Interviewer: The target is the sulfurtransferase complex subunit TusB from Nitrincola.

Target sequence: MTTLHTLNQAPSNVNLMQSCVGSLQPDDTLLLIEDGVYWLLNTHRAKLPAALKIKALRLDAQARGLTPLVSEVDLIEMDEFINLSVLHNKIVSWF

Starting minibinder: MRKFESFKEAKEYLEKEGGVDFSKMPSEILESLDRAFKGNNLFDAYFDEENGHIVFVVQSKDGSREVEVVFSEDGNLLYIQ

Predicted starting complex, target first:
Amino acid sequence: MTTLHTLNQAPSNVNLMQSCVGSLQPDDTLLLIEDGVYWLLNTHRAKLPAALKIKALRLDAQARGLTPLVSEVDLIEMDEFINLSVLHNKIVSWF
Amino acid sequence: MRKFESFKEAKEYLEKEGGVDFSKMPSEILESLDRAFKGNNLFDAYFDEENGHIVFVVQSKDGSREVEVVFSEDGNLLYIQ
């Protein structure tokens, strides 16, 4: 059983991210949405496990001016979000 | 109950029957929806008038998984459940 985790809060809410990371199982996916995309900035990403696979919605990163500051391979479009949602057995929203 | 053959069909249904104005959605969102529904079955689409939400019901190709993809009228993705 695999879970898609979405997280929408900026790094000012460290406890939310700590709870999310602590709940991840193998083969789970972490997707950053809305203000959660700020976690991909180098100073914030450095606070997370280096091996953690994190994705973020491109539209949310673009809206916040982050696209030139984050790795392209971490950004996904809406269609991939929908595909991930049907590929995982459940969705958990961290907010 | 309703199965759409394409995003275009569902969009026309929502415009006609739901009164949805898709000109408010960014073209990038519309293109992403079109791509997503080519890879998955679009089982239903409706306008939730009480909340002002546009809802797409999407199934995986094998039908084993179903999710609701919910947008505001302005094209913001609100949640998937």

All structures and binding effects discussed here are predicted by computation, and none is measured.

The first mutant combines R2K, in a binder loop, with G39K, in its second helix. Neither Arg2 nor Gly39 has a steady target contact. Would this pair be a step backward?

Designer: No, a predicted step forward, and it becomes the incumbent. Lys2 makes no lasting contact, while Lys39 just brushes the target's Glu80 and Asn83. The binder's Asn40 trades its hydrogen bond to target Asn83 for contact with Val86, which binder Val67 lets go. Lysine may steady the helix better than glycine and suit the acidic surface nearby, but the two mutations can't be credited separately.

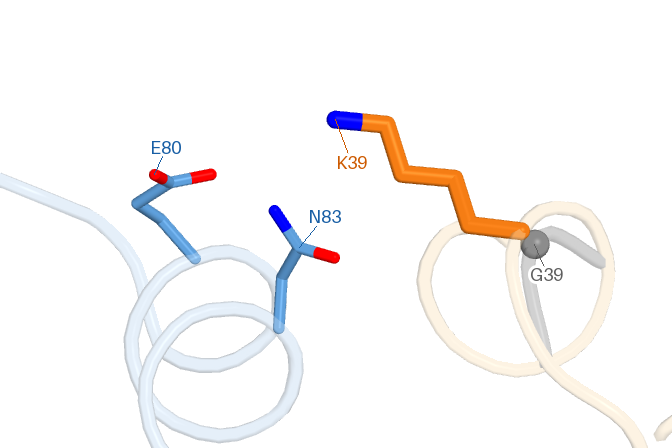
G39K beside the target's Glu80 and Asn83, with the old side chain in gray, the new one in orange and target residues in blue. Each close-up shows one of several predicted models, with close polar atoms joined by dashes; the text counts only contacts that most of the models share.

Interviewer: The binder's Arg35, in the second helix, lies against the target's Asp79 and forms a salt bridge with it. Does R35Y compromise recognition?

Designer: Yes, predicted recognition suffers. Tyrosine still reaches Asp79, but a neutral ring can't form the salt bridge. That suggests the charge matters more here than simply covering the aspartate.

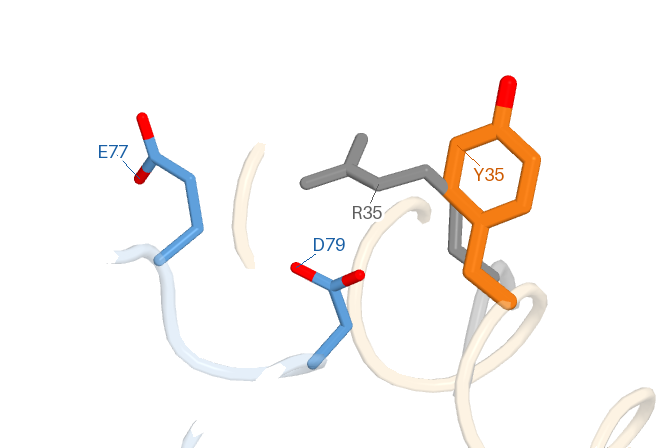
R35Y with the target's Glu77 and Asp79.

Interviewer: Val67, on the binder's third strand, rests against the target's Ser85. Does V67L hurt binding?

Designer: Yes, it hurts in the model, even though leucine touches target Val86 as well as Ser85. Valine branches at its beta carbon, a shape that strands favor, and leucine doesn't. Losing that shape may cost more than the added contact returns.

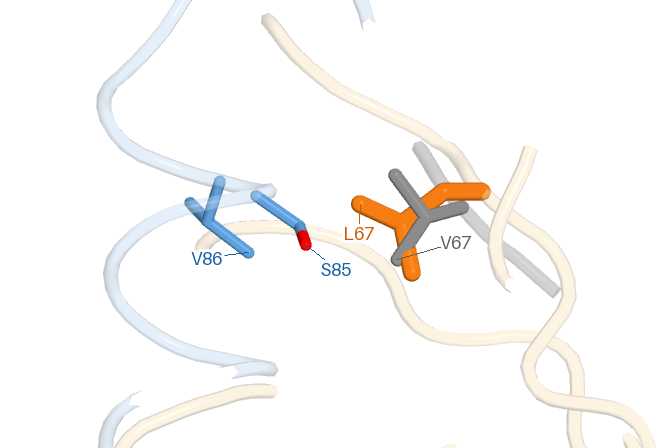
V67L with the target's Ser85 and Val86.

Interviewer: Take S32G with L77M. The binder's Ser32, in the second helix, meets the target's Met78, and its loop residue Leu77 meets Met78 and Phe81. Is the pair beneficial, detrimental or neutral?

Designer: Detrimental, by prediction. Met77 keeps leucine's partners, but Gly32 only grazes Met78 and Asp79. New salt bridges, from binder Arg35 to target Glu77 and binder Lys39 to target Asp79, don't compensate. Glycine may loosen the helix, or flexible methionine may settle less well than leucine; either could be responsible.

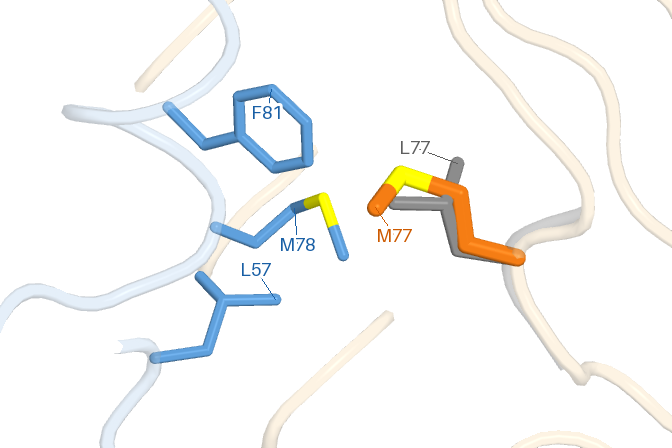
L77M with the target's Leu57, Met78 and Phe81.

Interviewer: Ile80, on the binder's fourth strand, nestles against the target's Phe81, Ile82 and Ile91. How does the I80M mutant stack up against the incumbent?

Designer: Behind it in predicted binding. Methionine keeps Phe81 and Ile82 but loses Ile91, while binder Val67 regains target Val86. Methionine is hydrophobic too, so the likely problem is shape: a slender, flexible chain replaces a compact, branched one.

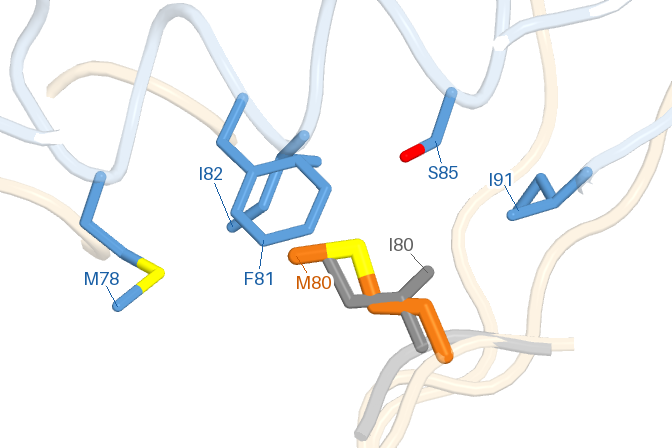
I80M with the target's Met78, Phe81, Ile82, Ser85 and Ile91.

Interviewer: Starting again from Ile80 and those same hydrophobic partners, would I80F be a step backward?

Designer: Yes, predicted binding worsens sharply. The ring touches the target's Phe81, Ser85 and Ile91 but loses Ile82. Elsewhere, binder Phe71 reaches target Met78 and binder Asn40 leaves target Val86. The ring is probably too bulky to sit where isoleucine does.

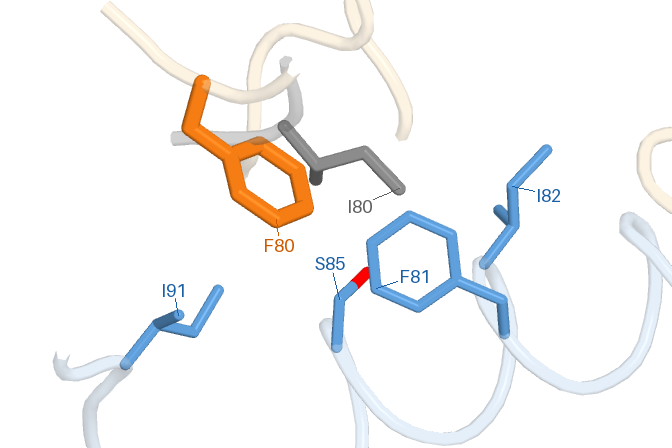
I80F with the target's Phe81, Ile82, Ser85 and Ile91.

Interviewer: The binder's Phe71, on the third strand, has no steady target contact in the incumbent. Does F71Q compromise recognition?

Designer: Yes, the prediction is poorer. Glutamine reaches the target's Met78, but binder Ser32 loses its contact there, and binder Ile80 picks up target Ser85. Phenylalanine may support the binder's own hydrophobic core, a job that a polar amide would do badly.

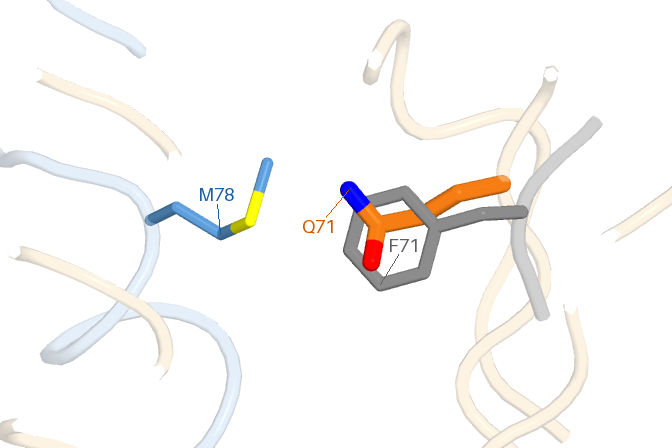
F71Q with the target's Met78.

Interviewer: Now E28D with V67I. The binder's Glu28, in the second helix, skims the target's Leu59, and Val67 rests on Ser85. Does the pair hurt binding?

Designer: No, predicted binding is essentially unchanged, so the incumbent stays. The shorter Asp28 has no steady contact, and Ile67 touches both Ser85 and Val86. Leucine made the same contacts and fared worse, which fits a preference for beta branching, although E28D clouds the comparison.

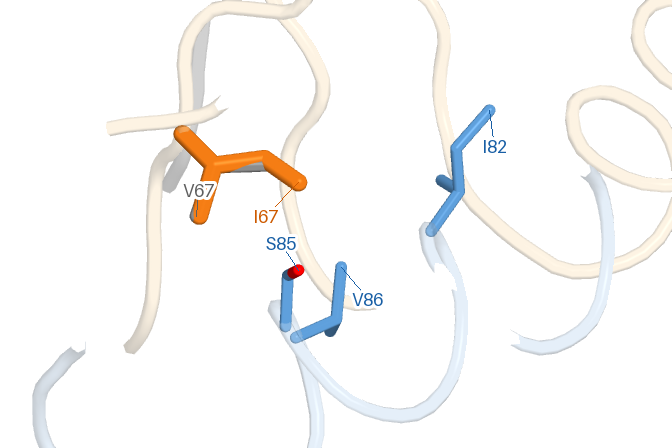
V67I with the target's Ile82, Ser85 and Val86.

Interviewer: The binder's Leu77 lies against the target's Met78 and Phe81. Which label fits L77F: beneficial, detrimental or neutral?

Designer: Beneficial in the prediction, and it joins R2K and G39K in the new incumbent. Phenylalanine keeps the same partners. Binder Arg65 and Val67 gain contact with target Asn89 and Val86, respectively, while binder Asn40 leaves Val86. A broad aromatic face plausibly fits the methionine and the neighboring ring more closely than leucine does.

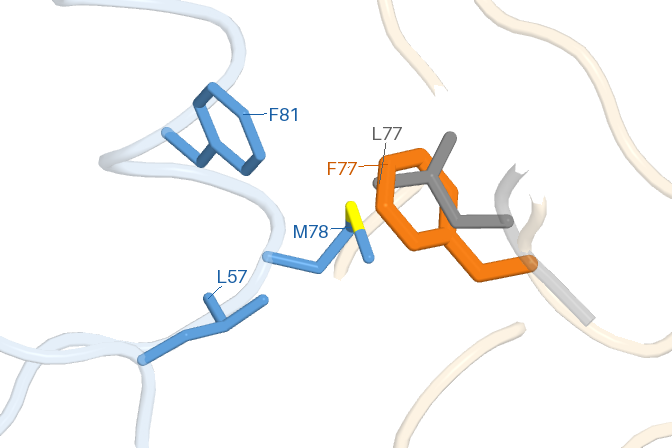
L77F with the target's Leu57, Met78 and Phe81.

Interviewer: Consider R35M with I80N. The binder's Arg35 has its salt bridge to target Asp79, and Ile80 now contacts Phe81 and Ile82. How does this mutant compare with the incumbent?

Designer: It is predicted to fall far behind. Met35 touches Asp79 without the charge pairing, and Asn80 leaves the hydrophobic patch, only grazing target Ser93. The binder seems to shift: its Arg65 loses hydrogen bonds to the backbone of target Ser85 and His88, its Val58 meets target Val86, and its Tyr79 meets target Ile33 and Glu34. Both mutations remove chemistry that suits the site, so the blame can't be divided.

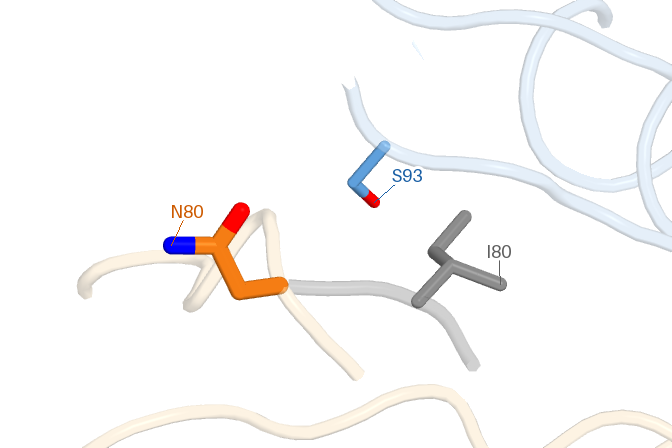
I80N with the target's Ser93, the old binder being overlaid on the new pose.

Interviewer: Next is K39H with F77I. The binder's Lys39 lightly touches target Asn83, and Phe77 sits against Met78 and Phe81. Would these be a step backward?

Designer: Yes, a long one in predicted binding. Both new residues keep the old partners. Binder Ile80 adds target Ser85 and Ile91, and binder Val67 loses target Val86, but those shifts hardly explain so large a drop. Losing the aromatic face or lysine's dependable charge could each contribute.

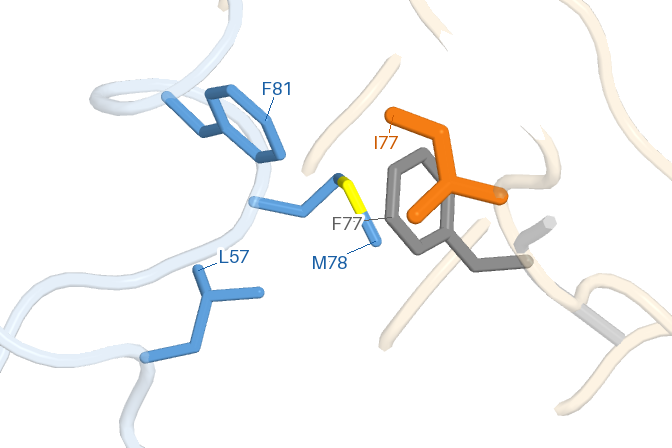
F77I with the target's Leu57, Met78 and Phe81.

Interviewer: With the binder's Ile80 against the target's Phe81 and Ile82, does I80R compromise recognition?

Designer: Yes, severely, according to the model. Arg80 abandons both and makes a backbone hydrogen bond to target Ser93. Binder Arg65 loses its bond to the Ser85 backbone, while binder Val58 and Phe71 meet target Val86 and Met78. Burying a charge against a hydrophobic patch is costly, which probably drives the rearrangement.

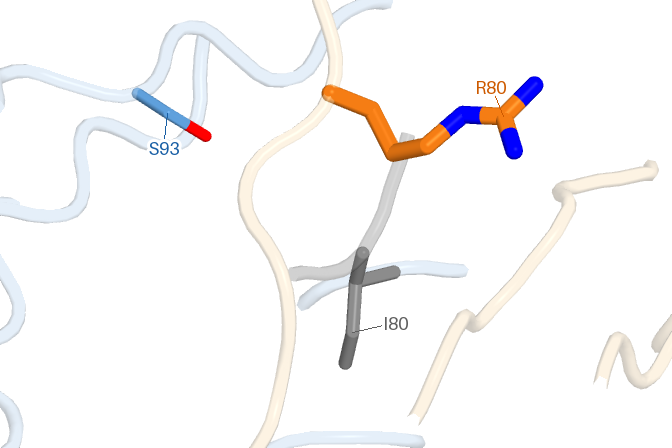
I80R with the target's Ser93, the old binder being superimposed on the new pose.

Interviewer: Gln59, on the binder's second strand, makes no lasting contact with the target. Does Q59E hurt binding?

Designer: No, computed binding stays about the same, and the mutation isn't kept. Glutamate makes no steady contact either. It is close to glutamine in size, and its charge presumably sits too far from the target to matter.

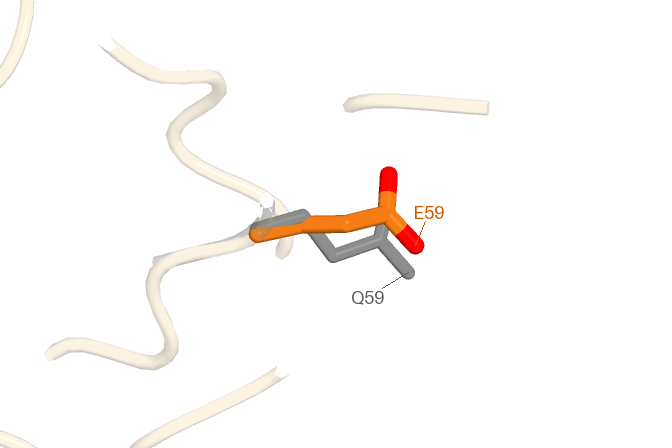
Q59E, with no target residue near enough to be drawn.

Interviewer: The binder's Phe77 covers the target's Met78 and Phe81. Would you label F77K beneficial, detrimental or neutral?

Designer: Strongly detrimental, as modelled. Lysine leaves both partners and only brushes target Glu34. The binder's neighboring Leu78 takes over Met78 and Phe81, and its Ile80 adds target Ser85. The charged tip likely avoids the hydrophobic surface, and the substitute packing seems a poor replacement for the ring.

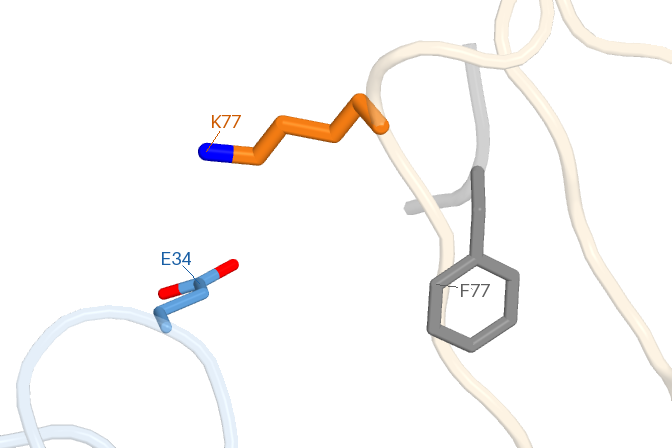
F77K with the target's Glu34, the old binder being laid over the new pose.

Interviewer: I80L swaps the binder's Ile80, which contacts target Phe81 and Ile82, for its isomer. How does that stack up against the incumbent?

Designer: Behind it, in the prediction. Leucine holds Phe81 but loses Ile82, which binder Val58 now touches. With size and hydrophobicity matched, the position of the branch is the likely difference, for both the strand and the fit to the target.

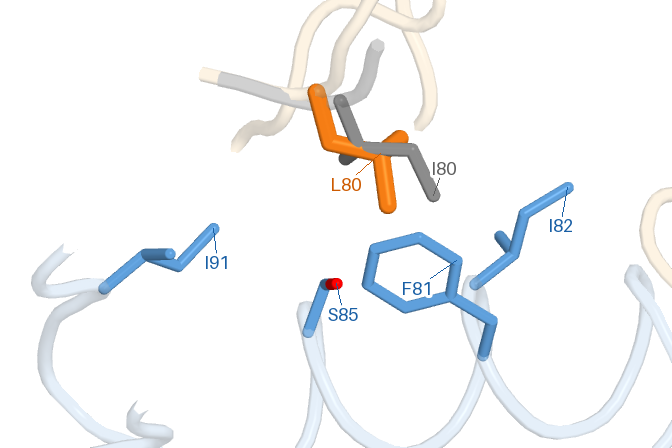
I80L with the target's Phe81, Ile82, Ser85 and Ile91.

Interviewer: R35Y comes up again, now alongside Phe77. The binder's Arg35 still pairs with target Asp79. Would it be a step backward here?

Designer: Yes, predicted binding worsens again. Tyrosine touches Asp79 without a salt bridge. Binder Lys39 forms one with target Glu80, and binder Val58 meets target Ile82, but apparently neither replaces the arginine's charge pair.

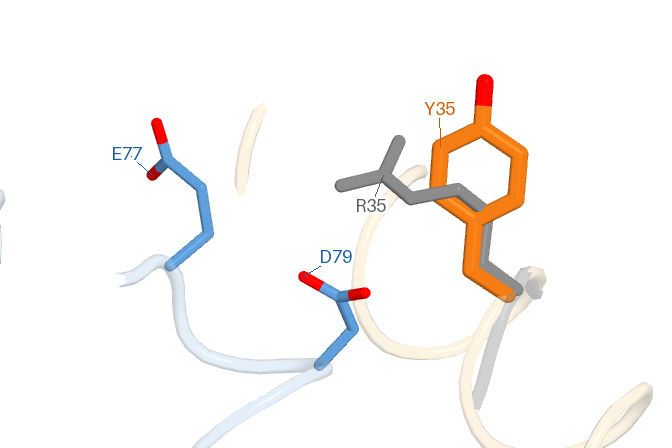
R35Y in the Phe77 background, with the target's Glu77 and Asp79.

Interviewer: Phe7, in the binder's first helix, has no steady contact with the target. Does F7L compromise recognition?

Designer: No, predicted recognition improves, and this mutant becomes the incumbent. Leu7 has no steady target contact either, but binder Ser32 gains hydrogen bonds to the side chain and backbone of target Asp79. Repacking within the binder may nudge the second helix, though the contacts don't establish that link.

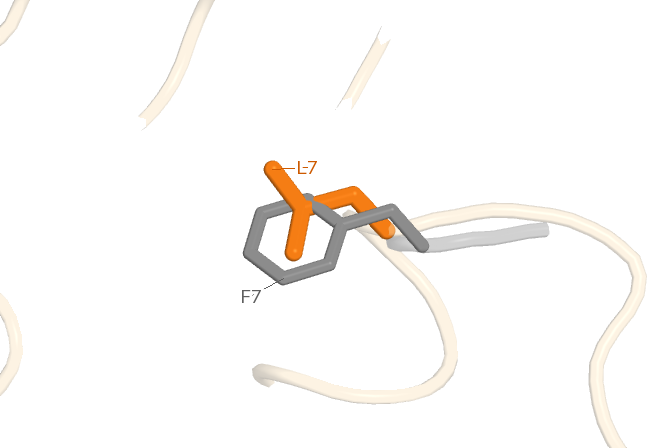
F7L, with no target residue within drawing range.

Interviewer: Which design is best overall?

Designer: That last incumbent, carrying R2K, F7L, G39K and L77F. Its predicted binding is far better than the starting design's, and its interface is modelled with confidence.

Final sequence: MKKFESLKEAKEYLEKEGGVDFSKMPSEILESLDRAFKKNNLFDAYFDEENGHIVFVVQSKDGSREVEVVFSEDGNFLYIQ

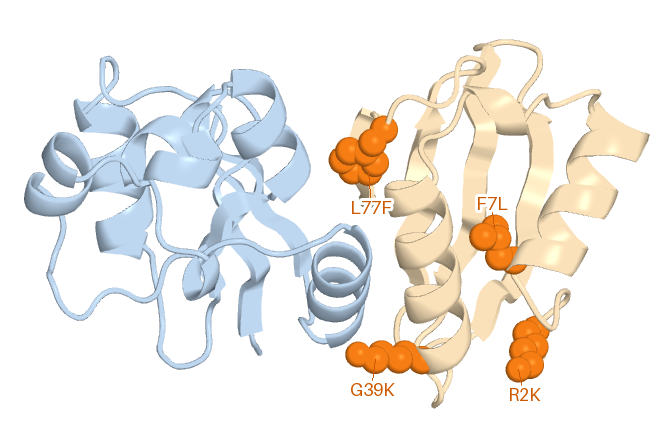
The final complex, with the target in pale blue, the binder in pale orange and the side chains that differ from the start as orange spheres.

Interviewer: What does this target want from a binder?

Designer: The predictions favor close hydrophobic packing around the target's Met78, Phe81 and Ile82, with polar contacts on either side. Binder position 77 does best with aromatic phenylalanine against Met78 and Phe81. Position 80 prefers isoleucine against Phe81 and Ile82, and even leucine and methionine fall short. Position 67, facing Ser85 and Val86, appears to suit a beta-branched side chain.

On one side, the target's Asp79 favors a salt bridge from binder Arg35 and takes hydrogen bonds from Ser32. On the other, binder Arg65 bonds to the backbone of target Ser85 and His88, while binder Ala36 and Val69 complete the packing on Ile82. Those three binder residues are never varied, so their best chemistry remains open.

The predictions argue against charge at binder positions 77 and 80, a bulky ring at 80, losing the positive charge at 35, and polar glutamine in place of Phe71. They favor a well-fitted side chain over one that merely adds contacts, and attention to the binder's own structure, where a mutation away from the interface can still change predicted binding.